Fitting an antibody to an acidic loop and its neighbouring strands

This site asks a binder to do two kinds of chemistry at once. Aspartates and glutamates, which need polar partners when they lose contact with water, lie among valines, isoleucines and threonines, which offer surface for nonpolar packing. The target is a carboxypeptidase regulatory-like domain-containing protein from a Flavobacteriales bacterium, and the binder is an antibody Fv.

Target sequence: MNFQPLHKRTLLHTALFILAVTCSLFANAQGHVVFKGSILMANSTNAEVSMIVTDGVDTMDVMIGRHGQYNFAVPANEIVSVIVTSENHITKEIKLDTHNAPEAKGPFARTAQVEFYVELEPQSTTQPMMYSGLAGSIYFAPQGEGVRTMIVPTPQPKNMLVSNTFTAAL

Starting Fv: VH: QVQLVQSGSEVKKPGASVTVSCKASGYTFNNYAIHWVRQAPGQGLEWIGWIYLISGNTNYGQKFEDRVSMTRETSISTAYMELRSLRSDDTAVYYCLTVLNIRGRLFYYWGQGTLVTVSS VL: DIQMTQSPSTLSASVGDRVTITCRASQTINNKLAWYQQKPGKAPNILIYKASNLYNGVPARFSGGGSGTEFTLTISGLQPDDFATYYCQQMNLQGSTFGQGTKVEIK

Predicted complex (target, then binder):
């Protein structure tokens, strides 16, 4: 696991959609979107990871598997934040917006699925870094035009001759 | 026993600023948001904004965006709301609140309220 | 911002009556609605969360219903302690809005 441009880019695809089957005969069940992926920790060892999902009222911990994997569902027409923290790493907050998510229609429709990963970068030992806001967002374009992402570049220490290295991570 | 204890009442003149504090106890402060709500005398409830304590990120009501700042000091489990450029119609009781999820059930906790009076 | 329209503004009722208060959202809020009771000089008290979940310690005569854009608070068998002002609140990551309130008065 590392921040190498080409290898890391294959892990940042948010391209997997599975539409849920919806049956109106069963009380108009609300659709949802499944978000799944893995936590990646560049050059880090045994730090514990906390992943919290909140909708502004309810806050829930996300179970992180032995290999850093996570899987959770968000109802349609909602906006949530995913907050990922680990000791000595830069905290990331990612907004997930399920408005405009494809709704399952017809007998073969499946729940939409979005795959993304979260790469945690080590905190600087000399110049503490943090995002001023969101580290990124995932949303659906209007009229079924698919998933979009916005990624905020990792904060850089000032006063240094440093080449910028951007990760393709959320 | 979860508690939110707010700072005492304030009397301010128009144009001044006020900061209301909200000290939390009895739960893991960083895992939850603090919301701020006010109620002018004889009026309904009005949401001001919130702060996510672990990230420090905020979201403010459109009416307040230009005049409010929300911060926190995690080492003492305290959230702060500053309202600037006070006007007489900012006279209100200001509340903080948090919502905890404990085994799938939600628990709402309100501070006792802080009266801020703005008069010339 | 999401607008919450609460009705009626004032409701006169007698002990034992069944009363219903309605709250309408300007767009879907799924089940992200709470109901509060407030008495003069006191902070609001939560009654219902997530549209229909009765808060711990709240009497069973209170119930909530609805989803999406239309929500109700029902008090079955009104008691003297229930004369108060009631507010609905939607809250999501983008913000929160309260209804304007419904004052329940004794007749």
């Amino acid at each position: 696991m590392n921040f190498q441009p080409l290898h890391k880019r294959t892990l940042l695809h948010t391209a997997l959609f599975i539409l849920a089957v919806t049956c109106s005969l069963f009380a108009n069940a609300q659709g949802h979107v499944v978000f799944k992926g893995s936590i990646l920790m560049a050059n880090s060892t045994n730090a514990e990871v906390s992943m919290i999902v909140t909708d502004g009222v309810d806050t829930m911990d996300v179970m992180i598997g032995r290999h850093g994997q996570y899987n959770f569902a968000v109802p349609a027409n909602e906006i949530v934040s995913v907050i990922v923290t680990s000791e000595n790493h830069i905290t990331k907050e990612i907004k997930l917006d399920t408005h405009n998510a494809p709704e399952a229609k017809g007998p073969f429709a499946r729940t939409a699925q979005v795959e993304f990963y979260v790469e945690l970068e080590p905190q600087s030992t000399t110049q503490p870094m943090m995002y001023s806001g969101l580290a990124g967002s995932i949303y659906f374009a209007p009229q079924g035009e698919g998933v979009r992402t916005m990624i905020v570049p990792t904060p850089q220490p000032k006063n240094m001759l440093v080449s910028n290295t951007f990760t393709a991570a959320l | 026993q979860v508690q939110l204890v707010q700072s005492g009442s304030e009397v301010k003149k128009p144009g001044a600023s006020v900061t209301v504090s909200c000290k939390a106890s009895g739960y893991t402060f960083n895992n939850y948001a603090i919301h701020w709500v006010r109620q002018a005398p004889g009026q309904g409830l009005e949401w001001i904004g919130w702060i996510y304590l672990i990230s420090g990120n905020t979201n403010y009501g459109q009416k307040f965006e230009d005049r409010v700042s929300m911060t926190r000091e995690t080492s003492i489990s305290t959230a702060y709301m500053e309202l600037r450029s006070l006007r007489s119609d900012d006279t209100a009781v200001y509340y903080c609140l948090t919502v905890l999820n404990i085994r799938g059930r939600l628990f709402y906790y309100w501070g006792q309220g802080t009266l801020v009076t703005v008069s010339s | 911002d999401i607008q919450m329209t609460q009705s009626p503004s004032t409701l006169s009722a007698s002990v034992g009556d069944r009363v219903t208060i309605t709250c309408r959202a300007s767009q879907t809020i799924n089940n992200k609605l709470a109901w509060y009771q407030q008495k003069p000089g006191k902070a609001p008290n939560i009654l219902i969360y997530k549209a229909s979940n009765l808060y711990n310690g709240v009497p069973a005569r209170f119930s909530g219903g609805g989803s999406g854009t239309e929500f109700t608070l029902t008090i079955s068998g009104l008691q003297p302690d229930d004369f108060a002002t009631y507010y609905c609140q939607q809250m999501n990551l983008q913000g929160s809005t309260f209804g304007q309130g419904t004052k329940v008065e004794i007749k």

Binder residues are labelled VH or VL, unlabelled residues belong to the target, and numbering is sequential along each chain. All structures and effects on binding here are computed, presumably sensible guesses rather than measurements.

The starting Fv surrounds the target loop from Asp55 to Asp58, with CDR-H2 on the strands carrying Ile83 and Glu93, and CDR-L1 beside Glu78. It serves as the current lead until a design improves on it.

1. Leucine in place of VH Tyr108, with arginine in place of VL Lys32, gives a large predicted loss. The lysine forms salt bridges with Asp55 and Glu78, while the tyrosine only grazes Val57. Arginine keeps the charge but changes its shape and reach. The design cannot be placed reliably on the target, and neither swap can be blamed alone.

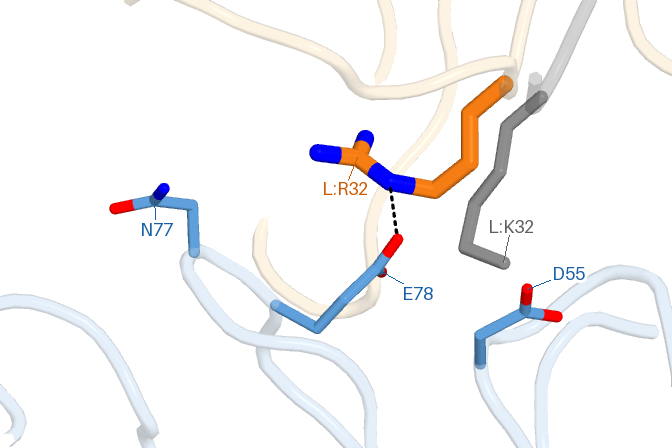
Arginine (orange, new) in place of VL Lys32 (gray, old), with target Asp55, Asn77 and Glu78 in blue. Here and below, any dashes link polar atoms that lie close in one sampled model; the description keeps to bonds found in a majority of the models.

2. Aspartate in place of VH Asn31 and valine in place of VH Ile54 leave the modelled interface about level. Packing on Ile52 fades at VH position 31, and the shorter valine keeps Ile83 but gives up Thr85. These lost contacts appear to matter little, and the current lead stays.

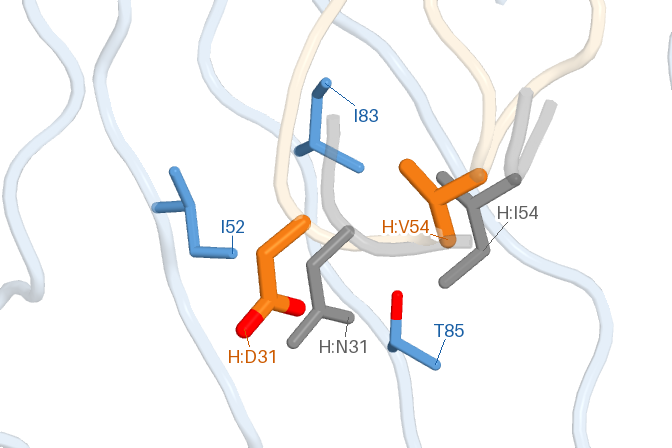
Aspartate in place of VH Asn31 and valine in place of VH Ile54, near Ile52, Ile83 and Thr85.

3. With glutamine in place of VH Asn57 and arginine in place of VL Lys50, the modelled interface deteriorates sharply. The asparagine hydrogen-bonds to Glu93 and rests against Gly133, and the lysine pairs with Asp58. No dependable pose emerges for the longer replacements, suggesting that at least one position needs a particular geometry as well as polarity.

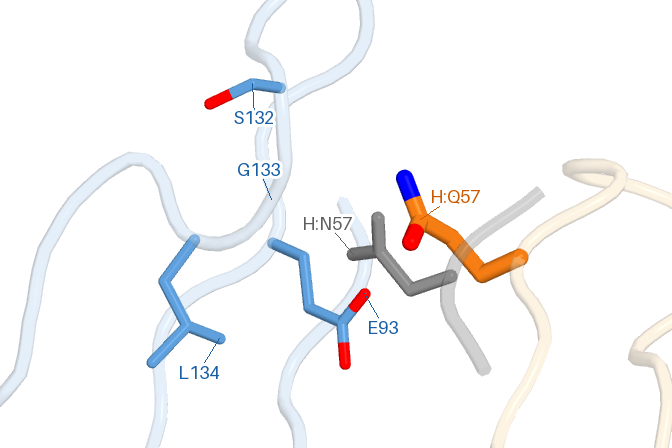
Glutamine in place of VH Asn57, near Glu93 and Gly133.

4. A large predicted loss follows from tryptophan in place of VH Val99 and phenylalanine in place of VL Asn30. The valine sits against Val57, and the asparagine hydrogen-bonds to Gln30, Glu78 and the Ala76 backbone. The new contacts are uncertain, but tryptophan may crowd the loop, and a phenyl ring cannot make those bonds.

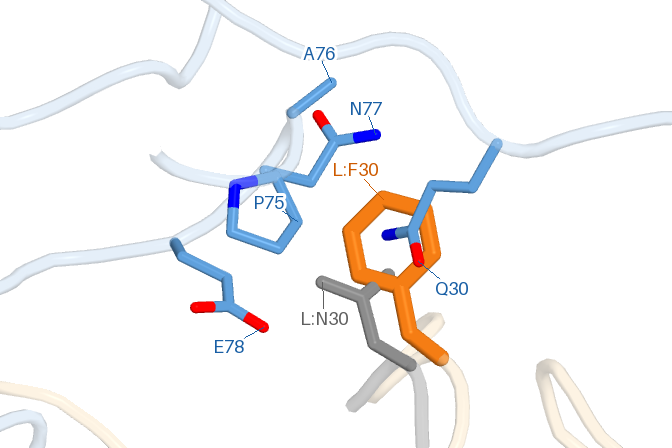
Phenylalanine in place of VL Asn30, overlaid on the current lead's pose near Gln30, Ala76 and Glu78.

5. Phenylalanine in place of VH Leu106 produces a large predicted loss by itself. Leucine lies against Asp58, whereas the aromatic version finds no convincing position on the target. Both are hydrophobic, so the likely difficulty is the ring's size and rigidity.

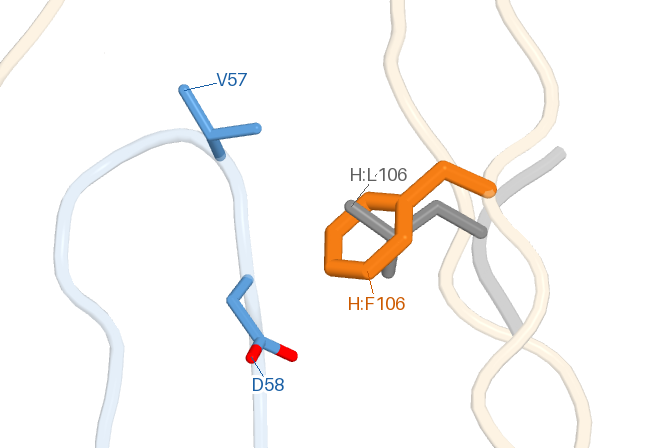
Phenylalanine in place of VH Leu106, beside Val57 and Asp58.

6. Valine in place of VL Thr28 and threonine in place of VL Asn30 make the modelled interface much worse. The original threonine contacts Asn77, next to the asparagine's hydrogen bonds. The new binding arrangement is unresolved. Threonine may be a poor substitute for an amide, though the valine could also contribute.

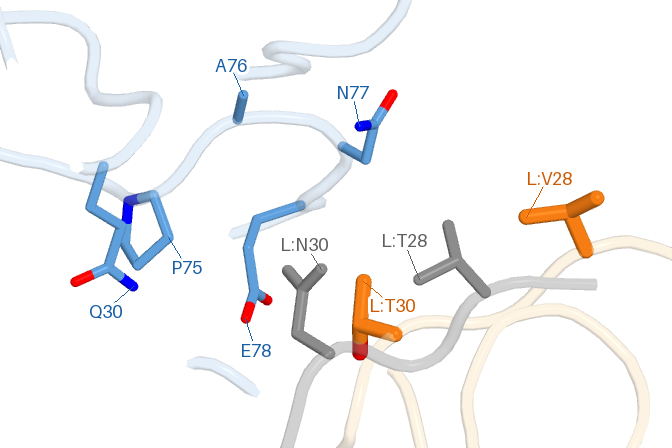
Valine in place of VL Thr28 and threonine in place of VL Asn30, near Ala76, Asn77 and Glu78.

7. Serine in place of VL Lys32 brings a predicted loss. Short and neutral, it hardly reaches Asp55 and Glu78, and the salt bridges vanish. Elsewhere VL Asn30 loses its bond to Gln30, while VH Asn101 gains one to the Thr59 backbone. The acidic pair seems to need a positive charge within reach.

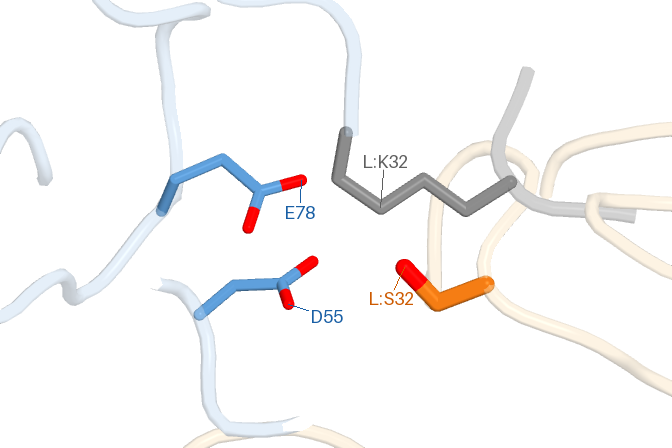
Serine in place of VL Lys32, facing Asp55 and Glu78.

8. The prediction hardly moves with leucine in place of VH Ile54 and aspartate in place of VL Asn92. Leucine covers Ile83 and Thr85 as isoleucine does, and aspartate, like asparagine, only skims Asp55 and Gly56. Added contacts elsewhere with Glu93 and Thr59 bring no net benefit, so neither swap is kept.

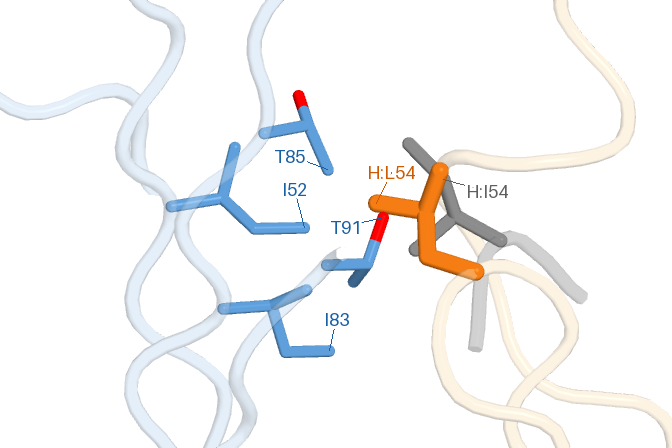
Leucine in place of VH Ile54, near Ile83 and Thr85.

9. With glycine in place of VH Ser55 and serine in place of VL Asn92, the modelled interface deteriorates. Glycine lacks the hydroxyl that bonds to Glu93, and VH Asn57 slips off Gly133. VL position 92 remains marginal, making the missing hydroxyl the likelier cause, though it is not tested alone.

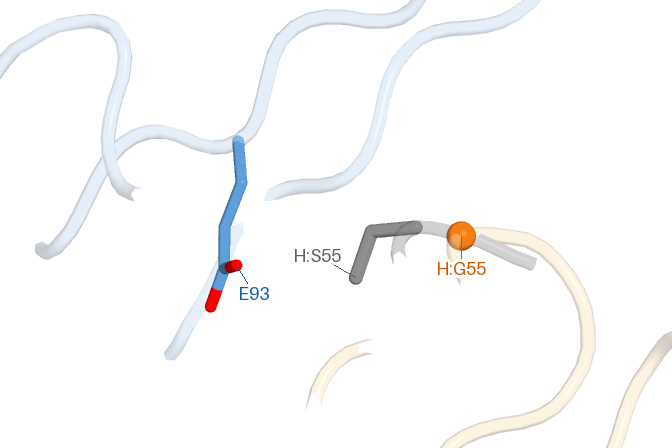
Glycine in place of VH Ser55, beside Glu93.

10. Phenylalanine in place of VH Tyr52 yields a predicted gain and becomes the current lead. The ring still rests on Thr54 and now also meets Ile83. Removing the hydroxyl plausibly lets it settle against this nonpolar part of the strands.

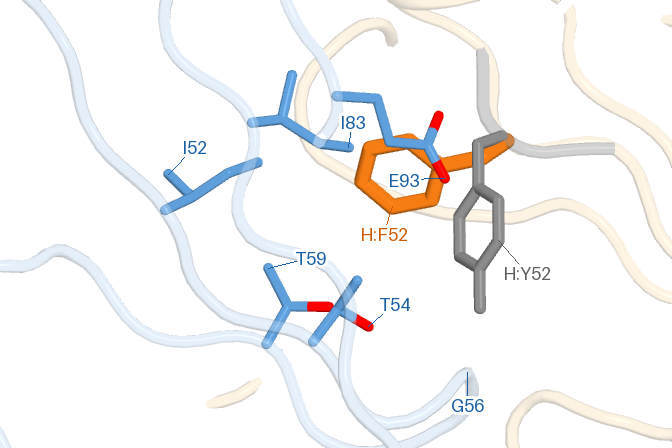
Phenylalanine in place of VH Tyr52, near Thr54, Ile83 and Glu93.

11. Glutamate in place of VH Tyr108 causes a large predicted loss. The faint contact with Val57 disappears, and VL Lys50 no longer packs against Asp58. So small a change in contacts hardly explains the result. The ring may support neighbouring binder residues, or a negative charge may be unwelcome near the acidic loop.

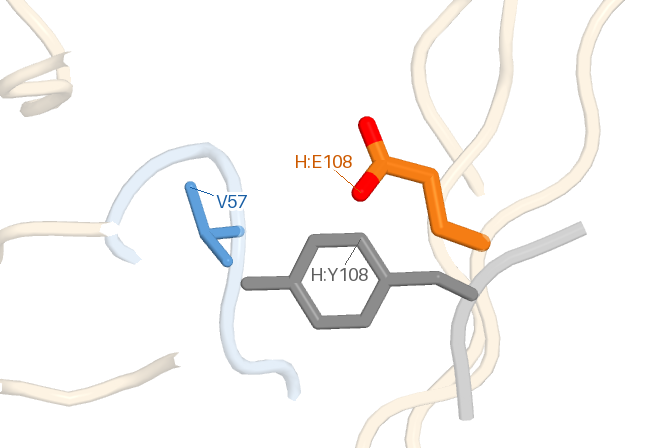
Glutamate in place of VH Tyr108, with Val57.

12. The modelled interface deteriorates greatly with arginine in place of VH Tyr32 and asparagine in place of VL Lys50. Arginine only brushes Thr59, where tyrosine packs, and asparagine leaves Asp58 without that salt bridge. VL contacts with Ala76 and Ile79 also go. The lost charge pair is a plausible cause, but either swap may contribute.

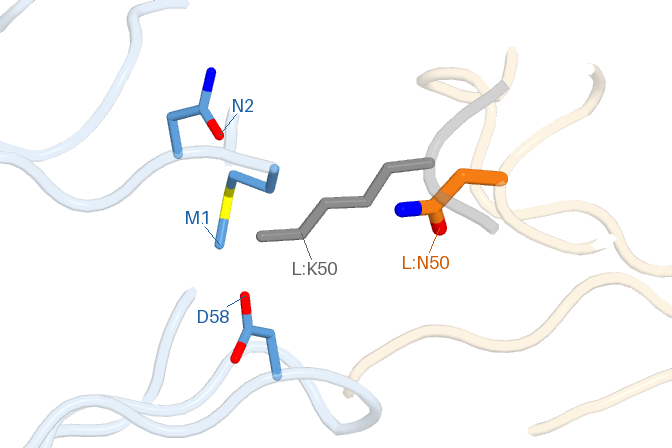
Asparagine in place of VL Lys50, with Met1, Asn2 and Asp58.

13. Phenylalanine in place of VH Tyr32 and leucine in place of VH Asn57 result in a predicted loss. The ring leaves Thr59, and leucine cannot hydrogen-bond to Glu93. The Fv shifts, bringing VH Asn31 onto Ile52 but breaking the bond from VH His35 to the Gly56 backbone and the packing of VH Ile54 on Ile83. One or both deleted polar groups may help align the binder.

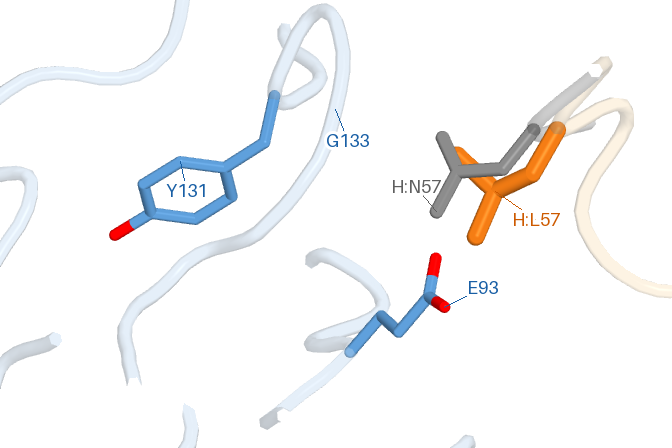
Leucine in place of VH Asn57, near Glu93 and Gly133, with the old binder overlaid on the new pose.

14. With leucine in place of VH Ala33 and tyrosine in place of VH Trp50, the modelled interface improves, and both swaps enter the current lead. Alanine scarcely reaches Gly56, whereas leucine lies against it and Thr54. Tyrosine gives up tryptophan's contact with Gly56, while VL Leu93 gains packing there and VH Phe52 meets Glu93. Redistributing bulk may fit the loop more closely.

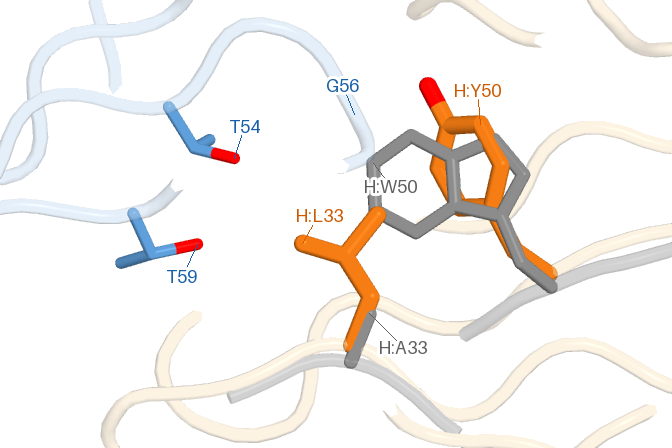
Leucine in place of VH Ala33 and tyrosine in place of VH Trp50, around Thr54 and Gly56.

15. Methionine in place of VH Phe52 and threonine in place of VH Ser55 give a predicted gain, and both are carried forward. Methionine keeps Thr54 and Ile83 but releases Ile52 and Glu93, and VH Ile54 leaves Thr85. Threonine preserves serine's bond to Glu93 and adds packing on Ile83, probably through its extra methyl group. A close fit around Ile83 may outweigh broader coverage.

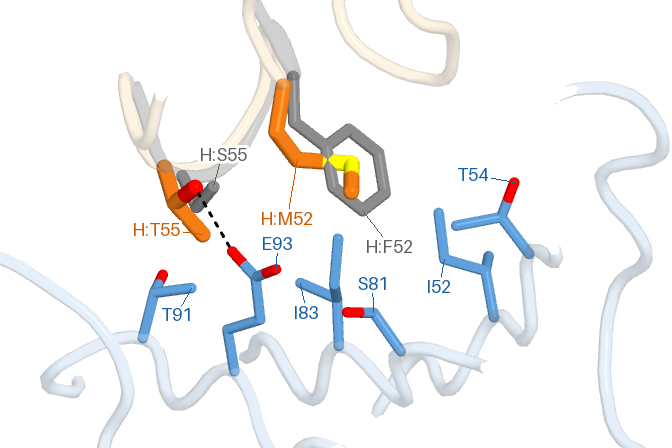
Methionine in place of VH Phe52 and threonine in place of VH Ser55, near Thr54, Ile83 and Glu93.

16. Leucine in place of VH Asn101 and proline in place of VL Leu93 lead to a steep predicted loss. The asparagine hydrogen-bonds to Asp58. VL Leu93 bonds backbone to backbone with Asp55 and lies along Ile79, Val80 and Ser81. No trustworthy pose remains, perhaps because the new leucine has no polar side chain and proline lacks both leucine's reach and a backbone NH.

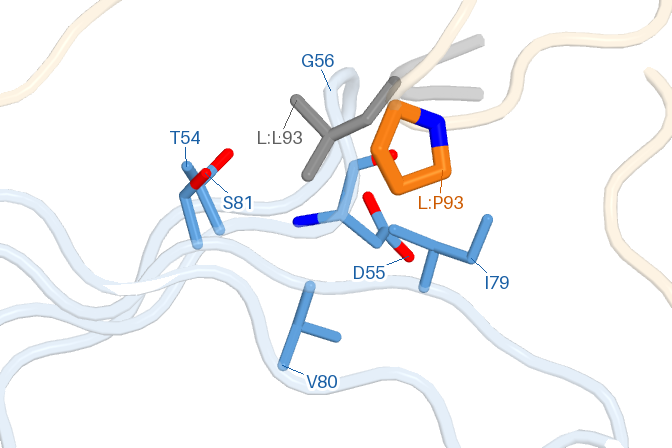
Proline in place of VL Leu93, overlaid on the current lead's pose near Asp55, Ile79 and Ser81.

17. Alanine in place of VH Leu33 with lysine in place of VH Asn101 is a predicted draw, so the current lead stands. Lysine turns the hydrogen bond with Asp58 into a salt bridge, but alanine surrenders the packing on Thr54 and Gly56, and VL Leu93 loses its backbone bond to Asp55. These effects may cancel.

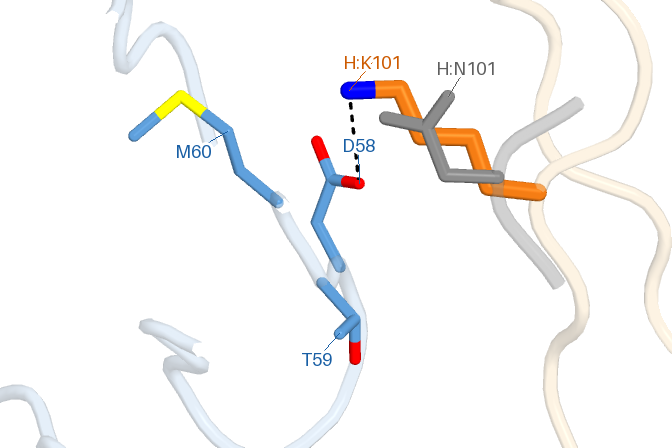
Lysine in place of VH Asn101, near Asp58, Thr59 and Met60.

The best overall is design 15, a large predicted gain over the start with a confidently modelled interface. It carries VH Leu33, VH Tyr50, VH Met52 and VH Thr55, with VL unchanged.

Final Fv: VH: QVQLVQSGSEVKKPGASVTVSCKASGYTFNNYLIHWVRQAPGQGLEWIGYIMLITGNTNYGQKFEDRVSMTRETSISTAYMELRSLRSDDTAVYYCLTVLNIRGRLFYYWGQGTLVTVSS VL: DIQMTQSPSTLSASVGDRVTITCRASQTINNKLAWYQQKPGKAPNILIYKASNLYNGVPARFSGGGSGTEFTLTISGLQPDDFATYYCQQMNLQGSTFGQGTKVEIK

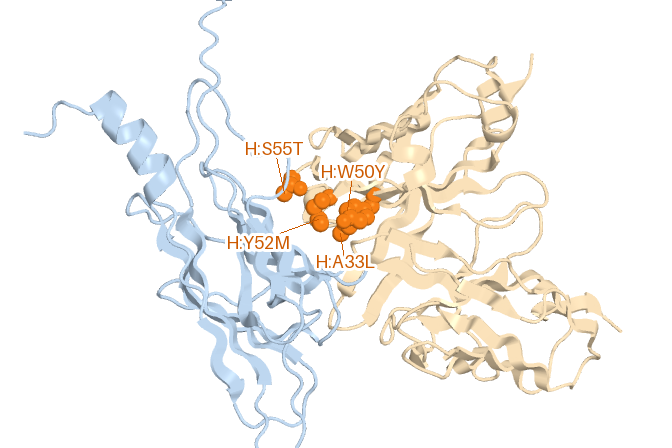
The final complex, with the target pale blue, the binder pale orange and side chains that differ from the start as orange spheres.

The predictions favor a well-placed partner for each acid at this site: VL Lys32 for Asp55 and Glu78, the amide of VL Asn30 for Glu78 and the nearby backbone, and VL Lys50 with a hydrogen-bond donor at VH position 101 for Asp58. Glu93 is best served by a small hydroxyl-bearing residue at VH position 55 and asparagine at VH position 57.

Between these anchors they favor moderately sized nonpolar side chains. VH Met52 covers Thr54 and Ile83, VH Leu33 (introduced with VH Tyr50) covers Thr54 and Gly56, and VH Val99, VH Leu106 and VL Leu93 enclose the loop. VH position 54 appears to accept any of the branched aliphatic residues.

Single swaps argue against phenylalanine at VH position 106, glutamate at VH position 108 and serine at VL position 32. Paired swaps, which assign blame less surely, argue against arginine for the anchoring lysines, lengthening or removing the polar partners, and putting tryptophan at VH position 99 or proline at VL position 93.